# Substitutions in a minibinder against an acyl carrier protein

The target was the acyl carrier protein of Cyclobacterium xiamenense.

Target sequence: MGLQRQPMESKFIAIIGYVLELEEQTLELSDRFDAFPEWDSMAQLTLMSELKEKFAFAIEASELRSVETLGELYRRIQAETPKY

Starting binder sequence: MSIEEKEERLRKLQDEIVEILEKKHLPSEEARELIRFLKDFYKLLKKIVSGEEGDDENLKKLKAFKRIFREEYGDIDPEISEIFEKMVEVALQ

A model of the two together, with the target as the first chain:
């Protein structure tokens, strides 16, 4: 594998893997949430809780459901997460 | 009750718990711990309903989940407690 992930991206992907119960190496930022049968209401609540804890990033359930891809969510987190 | 019917009932009960949790203003750490506990609980119940191998071990794990819920989370919300017990009942039918 020639792909290198940024530490922040790796942290995000680890959270997604936990939430969806999938191995991290199977996940790409281009993946759609709705392609995962594990993406149910509990997964959404879990992700909201993990993002608040790990990134200090708050998102409402209705807004989270409107996000299409992992990368779209990741970019929103990047935009709202100060680098400190 | 068929496996499919049990799974549908469990999914609806899980949605009810999620709705209650979205409305509560629990401290972030307490909410995170309970959410993780309920995620693992639901995963176990699906294994029990599907009849996967290791049923004796899964039933031992279920007994542990029931004890932990009563000891750690039983006072959070009586509606959550009622739904938790219903989910156990559905899984064991």
């Amino acid at each position: 594998m020639g792909l290198q992930r940024q530490p922040m991206e790796s942290k995000f992907i680890a959270i997604i893997g936990y939430v969806l119960e999938l191995e991290e190496q199977t996940l790409e930022l281009s993946d759609r949430f709705d392609a995962f049968p594990e993406w149910d209401s509990m997964a959404q609540l879990t992700l909201m809780s993990e993002l608040k804890e790990k990134f200090a990033f708050a998102i409402e359930a209705s807004e989270l459901r409107s996000v299409e891809t992992l990368g779209e969510l990741y970019r929103r987190i990047q935009a709202e997460t100060p680098k400190y | 009750m068929s496996i499919e019917e049990k799974e549908e009932r469990l999914r609806k009960l899980q949605d009810e718990i999620v709705e209650i949790l979205e409305k509560k203003h629990l401290p972030s750490e307490e909410a995170r711990e309970l959410i993780r506990f309920l995620k693992d609980f639901y995963k176990l119940l699906k294994k029990i309903v599907s009849g996967e191998e290791g049923d004796d071990e899964n039933l031992k794990k279920l007994k542990a989940f029931k004890r932990i819920f009563r000891e750690e989370y039983g006072d959070i919300d009586p509606e959550i407690s009622e739904i938790f017990e219903k989910m156990v009942e559905v899984a064991l039918q």

All structures and changes in binding described here came from computational predictions of the interface, and none was measured.

## Design 1: D15S and I35G

D15S and I35G were evaluated together against the starting binder, which served as the first template, and the prediction was strongly unfavorable. On the binder's first helix, D15 had hydrogen-bonded to target S41, while I35 on its second helix had rested against target L45 and T46. The variant could not be placed reliably on the target. Glycine removes a hydrophobic side chain and tends to loosen helices, a plausible cause, but its effect could not be separated from that of D15S.

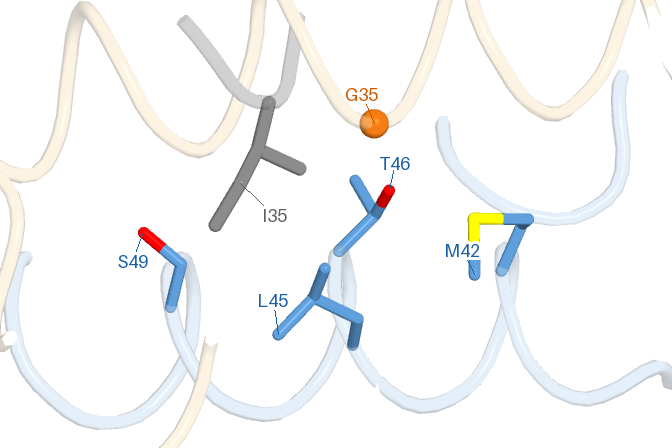
I35G near target M42, L45, T46 and S49, with the old side chain in gray, the new one in orange and target residues in blue. Each close-up shows one of several predicted models, with close polar atoms joined by dashes; the text goes by what most predictions agree on, which may be fewer bonds.

## Design 2: Q14L

In terms of predicted binding, Q14L made the binder far inferior to the template. Q14, on the first helix, had lain against target M42, and with leucine no convincing complex emerged. Leucine might seem a natural partner for methionine, but its branched shape or its lack of a polar tip may have suited this site poorly.

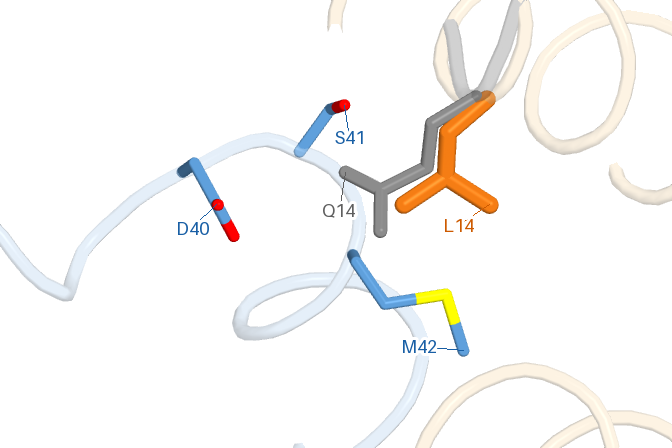
Q14L beside target D40, S41 and M42.

## Design 3: K39L

Against the template, K39L was predicted to give a poorer binder. From the second helix, K39 had touched target Y18, V19, M42 and T46, hydrogen-bonded to the V19 backbone and formed a salt bridge with target E21. Leucine kept the packing against target Y18, M42 and T46 but could form neither polar link. A new hydrogen bond from binder K43 to the backbone of target Y18 apparently did not compensate.

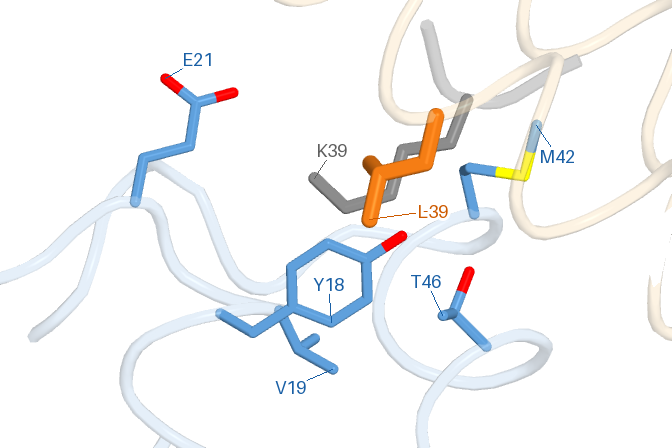
K39L among target Y18, V19, E21, M42 and T46.

## Design 4: R36D

With R36D, modelled binding worsened. R36, on the second helix, had leaned on target Y18 and paired with target E50, despite the nearby positive charge of target K54. The short, acidic aspartate found no lasting partner. Binder K39 also lost its hold on target V19, and binder K43 its contact with target E21, suggesting that the arginine helped seat this stretch of helix.

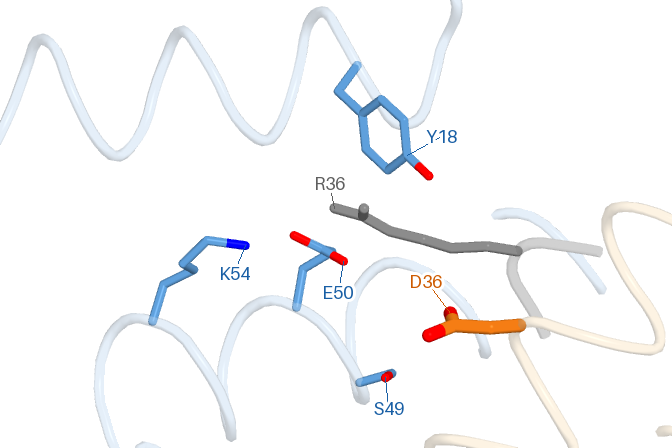
R36D with target Y18, S49, E50 and K54.

## Design 5: V18Y

V18Y was assessed for its effect on binding, and the computed call was strongly unfavorable. Binder V18, on the first helix, had nestled against target S41, M42 and L45. The tyrosine variant had no dependable bound arrangement, probably because the ring was too large for the space that valine filled.

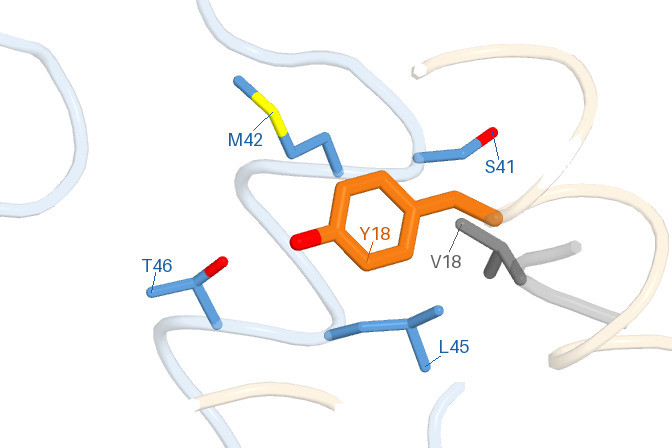
Binder substitution V18Y facing target S41, M42, L45 and T46.

## Design 6: D15E

For binding the target, D15E was predicted to put the binder on par with the template, and it was not carried forward. The longer acid gave up the hydrogen bond to target S41 and only grazed that residue. Meanwhile, binder Q14 gained a hydrogen bond to target D40, and binder K46 a salt bridge to target E21. These gains may have offset the loss.

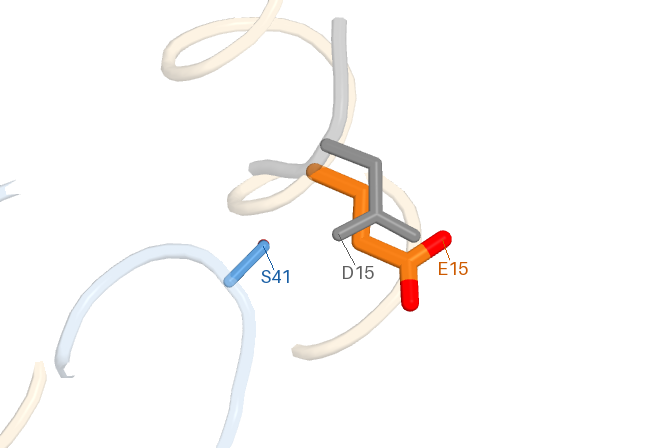
D15E next to target S41.

## Design 7: Q14M and I35S

Relative to the template, Q14M with I35S was expected to leave a weaker binder. Methionine preserved the contact with target M42, but serine only brushed target M42, L45, T46 and S49, where isoleucine had packed against L45 and T46. Binder L38 settled onto target M42, while binder K39 lost packing with target V19 and T46, and binder K43 with target E21. Thinner packing at position 35 was a likely contributor, although neither substitution was tried alone.

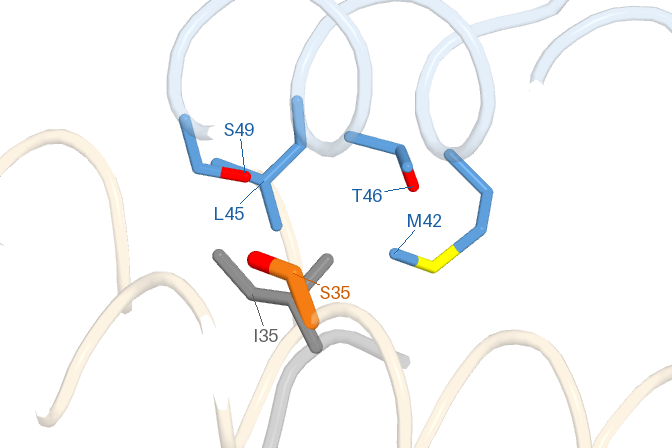
I35S opposite target M42, L45, T46 and S49.

## Design 8: R32I

The predicted consequence of R32I was that binding improved, and this design became the template. R32, early in the second helix, had lain against target E53 without forming a salt bridge. Isoleucine kept that contact and added one with target S49. A compact hydrophobic side chain may have fitted this part of the target helix better than a flexible one whose charge went unpaired there.

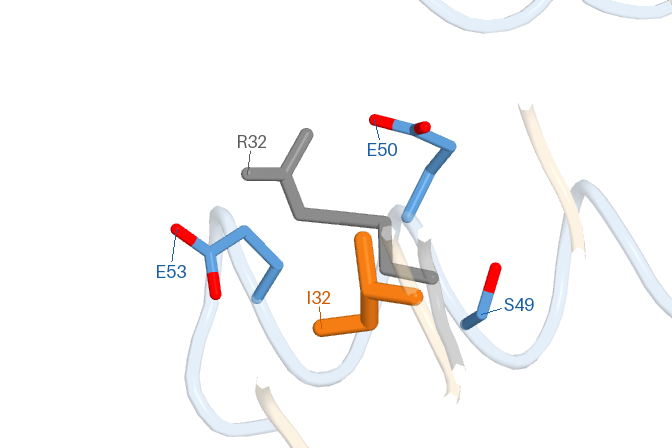
R32I alongside target S49, E50 and E53.

## Design 9: L21A and L38I

L21A and L38I were evaluated on the R32I template, and the prediction was strongly unfavorable. Binder L21, on the first helix, had covered target L45, whereas L38, on the second, had made only glancing contact with target M42. No well-defined complex was obtained. Alanine may have left a gap over target L45, or isoleucine may have disturbed the binder's own packing, and the paired change left both possibilities open.

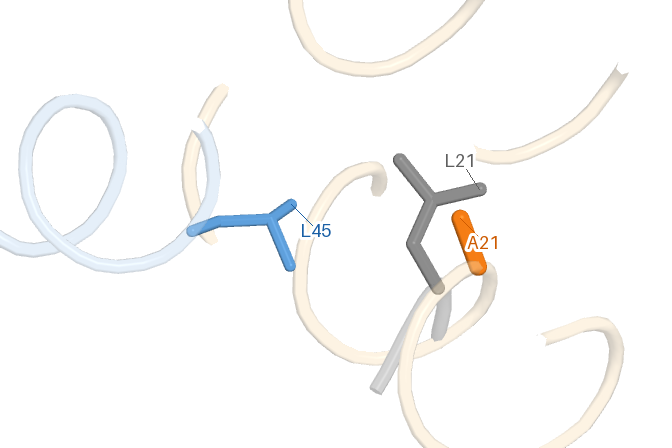
L21A near target L45, with the variant laid onto the earlier design's pose.

## Design 10: I35K

In terms of modelled binding, I35K left the binder far inferior to the template. Lysine still touched target L45 and formed a hydrogen bond to target S49, but the packing on target T46 disappeared. Binder K39 also lost a hydrogen bond that it made in this template to the backbone of target Y18. The new polar link presumably did not repay the cost of putting a charge into a largely hydrophobic contact.

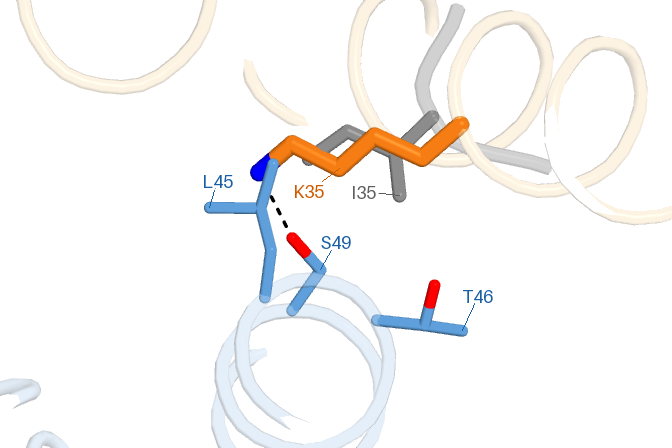
I35K with target L45, T46 and S49.

## Design 11: V18I

Against the template, V18I was predicted to give a much poorer binder. Isoleucine is only one carbon larger than the valine that had fitted against target S41, M42 and L45, yet the variant could not be positioned with confidence. Taken with V18Y, this suggested that the site had very little spare room.

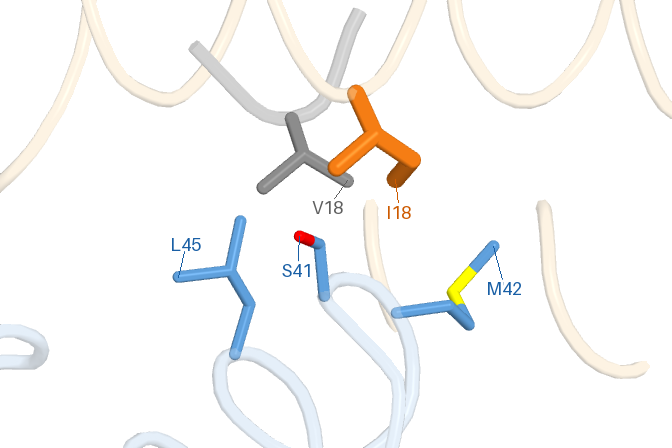
V18I facing target S41, M42 and L45.

## Design 12: K39E

With K39E, computed binding worsened sharply. In the template, K39 had hydrogen-bonded to the backbone of target Y18 and V19, packed against both and against target T46, and paired with target E21. The variant yielded no reliable complex. Glutamate cannot donate those hydrogen bonds and would be expected to repel E21, which fitted a heavier penalty than that of the uncharged K39L.

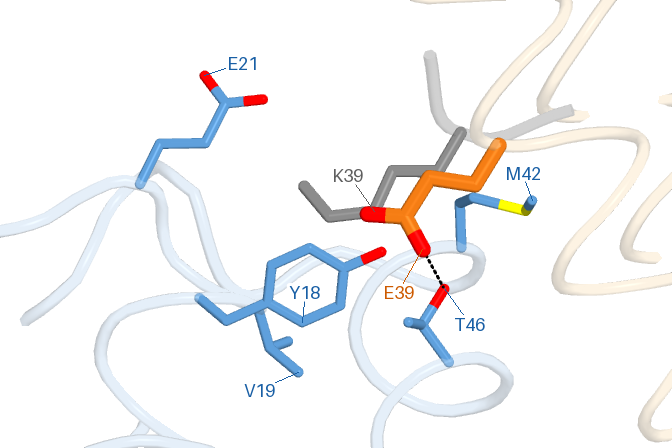
K39E among target Y18, V19, E21, M42 and T46.

## Design 13: I35L and K43R

I35L and K43R, both on the second helix, were assessed together, and the computed call was strongly unfavorable. I35 had contacted target L45 and T46, and K43 had contacted target E21. Although both substitutions conserved chemical character, no trustworthy binding mode remained. Exact side-chain shape may have mattered, but the contacts did not explain the loss or show which substitution caused it.

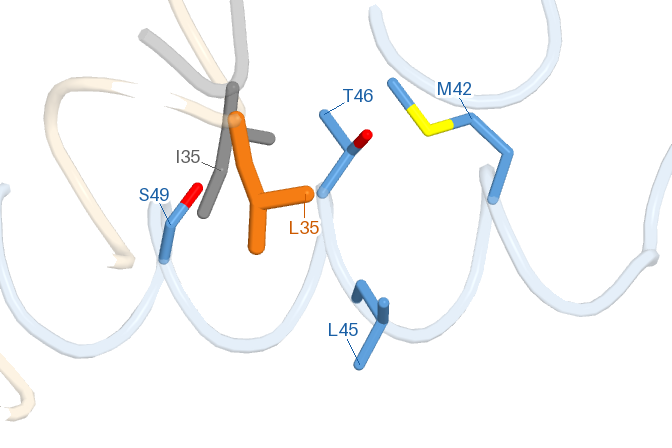
I35L near target M42, L45, T46 and S49.

## Design 14: R36V

For binding the target, R36V was predicted to make the binder far inferior to the template. Arginine had supplied a salt bridge to target E50, and with valine the binder's placement became uncertain. Both an acid and a small hydrophobic residue had now fared worse here, suggesting that a long, positive side chain was worth its proximity to target K54.

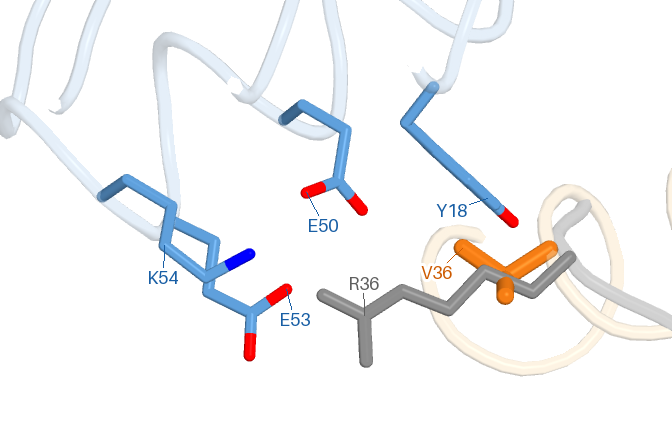
R36V with target Y18, E50, E53 and K54.

## Design 15: P27F

Compared with the template, P27F was predicted to give a far better binder, and it was carried forward with R32I. P27, in the loop between the binder's first two helices, had made no persistent contact with the target. Phenylalanine reached target M48, K52 and A58, and binder R36 gained a salt bridge to target E53. The ring probably extended the interface over a nonpolar patch formed by the methionine, the alanine and the lysine's hydrocarbon stem.

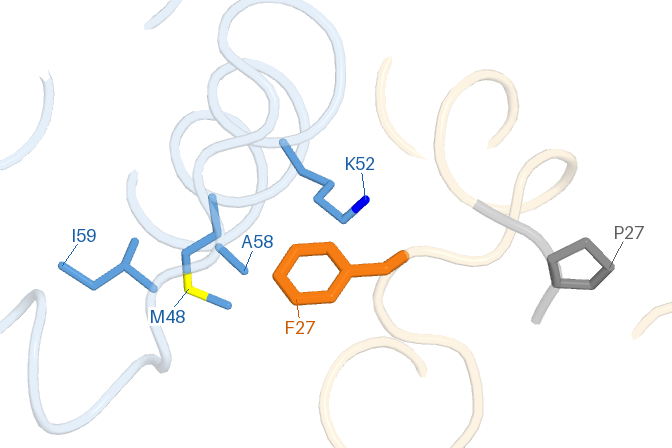
P27F near target M48, K52, A58 and I59, with the old binder laid onto the new pose.

## Design 16: L38R

The modelled consequence of L38R was that binding worsened greatly. Leucine had only skimmed target M42, and arginine made fuller contact with it, so the contacts alone did not explain the result. One possibility was that a charge was poorly tolerated beside the methionine or against the binder's own core.

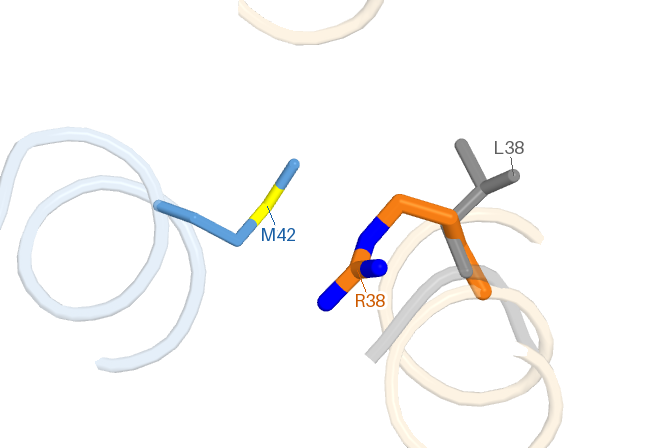
L38R beside target M42.

## Design 17: L21I and E22M

L21I and E22M, neighbors on the first helix, were evaluated together, and the prediction was favorable, so both were kept. Isoleucine maintained leucine's contact with target L45. E22 had rested on target M48, whereas methionine lay against target L45 and A61, and binder K39 added packing on target E21. Replacing an acid with a nonpolar side chain plausibly suited this hydrophobic surface, but neither substitution could be credited alone.

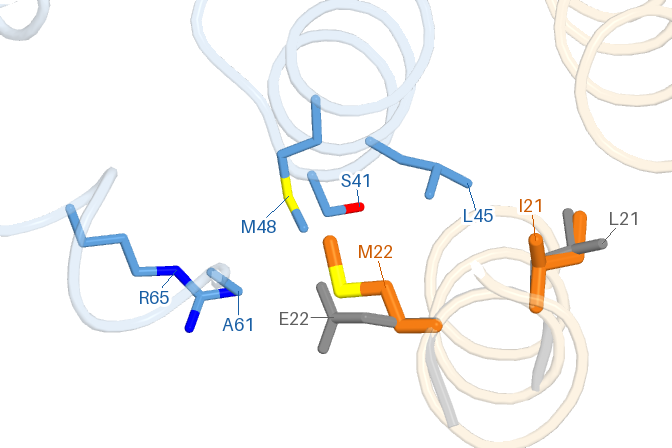
E22M and L21I with target S41, L45, M48, A61 and R65.

## The resulting binder and the target's preferences

The best design combined L21I, E22M, P27F and R32I. It had a confidently modelled interface and was predicted to bind far better than the starting binder.

Final sequence: MSIEEKEERLRKLQDEIVEIIMKKHLFSEEAIELIRFLKDFYKLLKKIVSGEEGDDENLKKLKAFKRIFREEYGDIDPEISEIFEKMVEVALQ

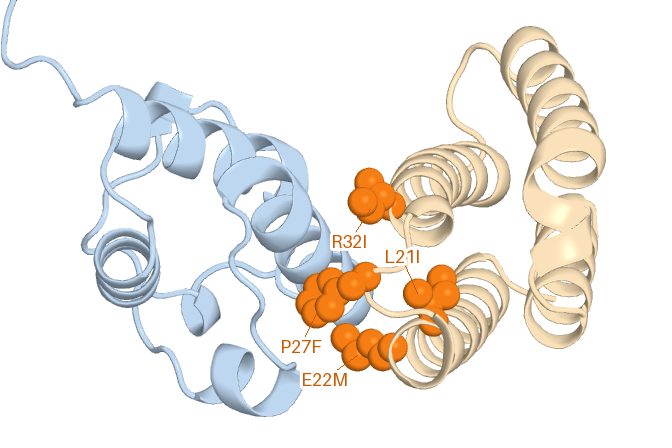
The whole final complex, with the target in pale blue, the binder in pale orange and the side chains that differ from the start as orange spheres.

The predictions favored closely fitted hydrophobic side chains over target M42, L45 and T46: valine at binder position 18, isoleucine at 35, and isoleucine with methionine at 21 and 22. Beyond this center, they favored isoleucine at binder position 32 and especially phenylalanine at 27, whose ring reached target M48, K52 and A58.

Among polar residues, they favored long, positive side chains opposite the target's acids, with binder R36 at target E50 and binder K39 at target E21 and the nearby backbone. Binder K43 also paired with target E21 in the final complex. Glutamine was preferred to leucine at binder position 14, and either acid served at 15.

The predictions argued against enlarging binder residue 18, placing a positive charge at 35 or 38, and removing or reversing the charge at 36 or 39. Designs that shrank binder residue 21 or 35 also fared worse, although each carried a second substitution.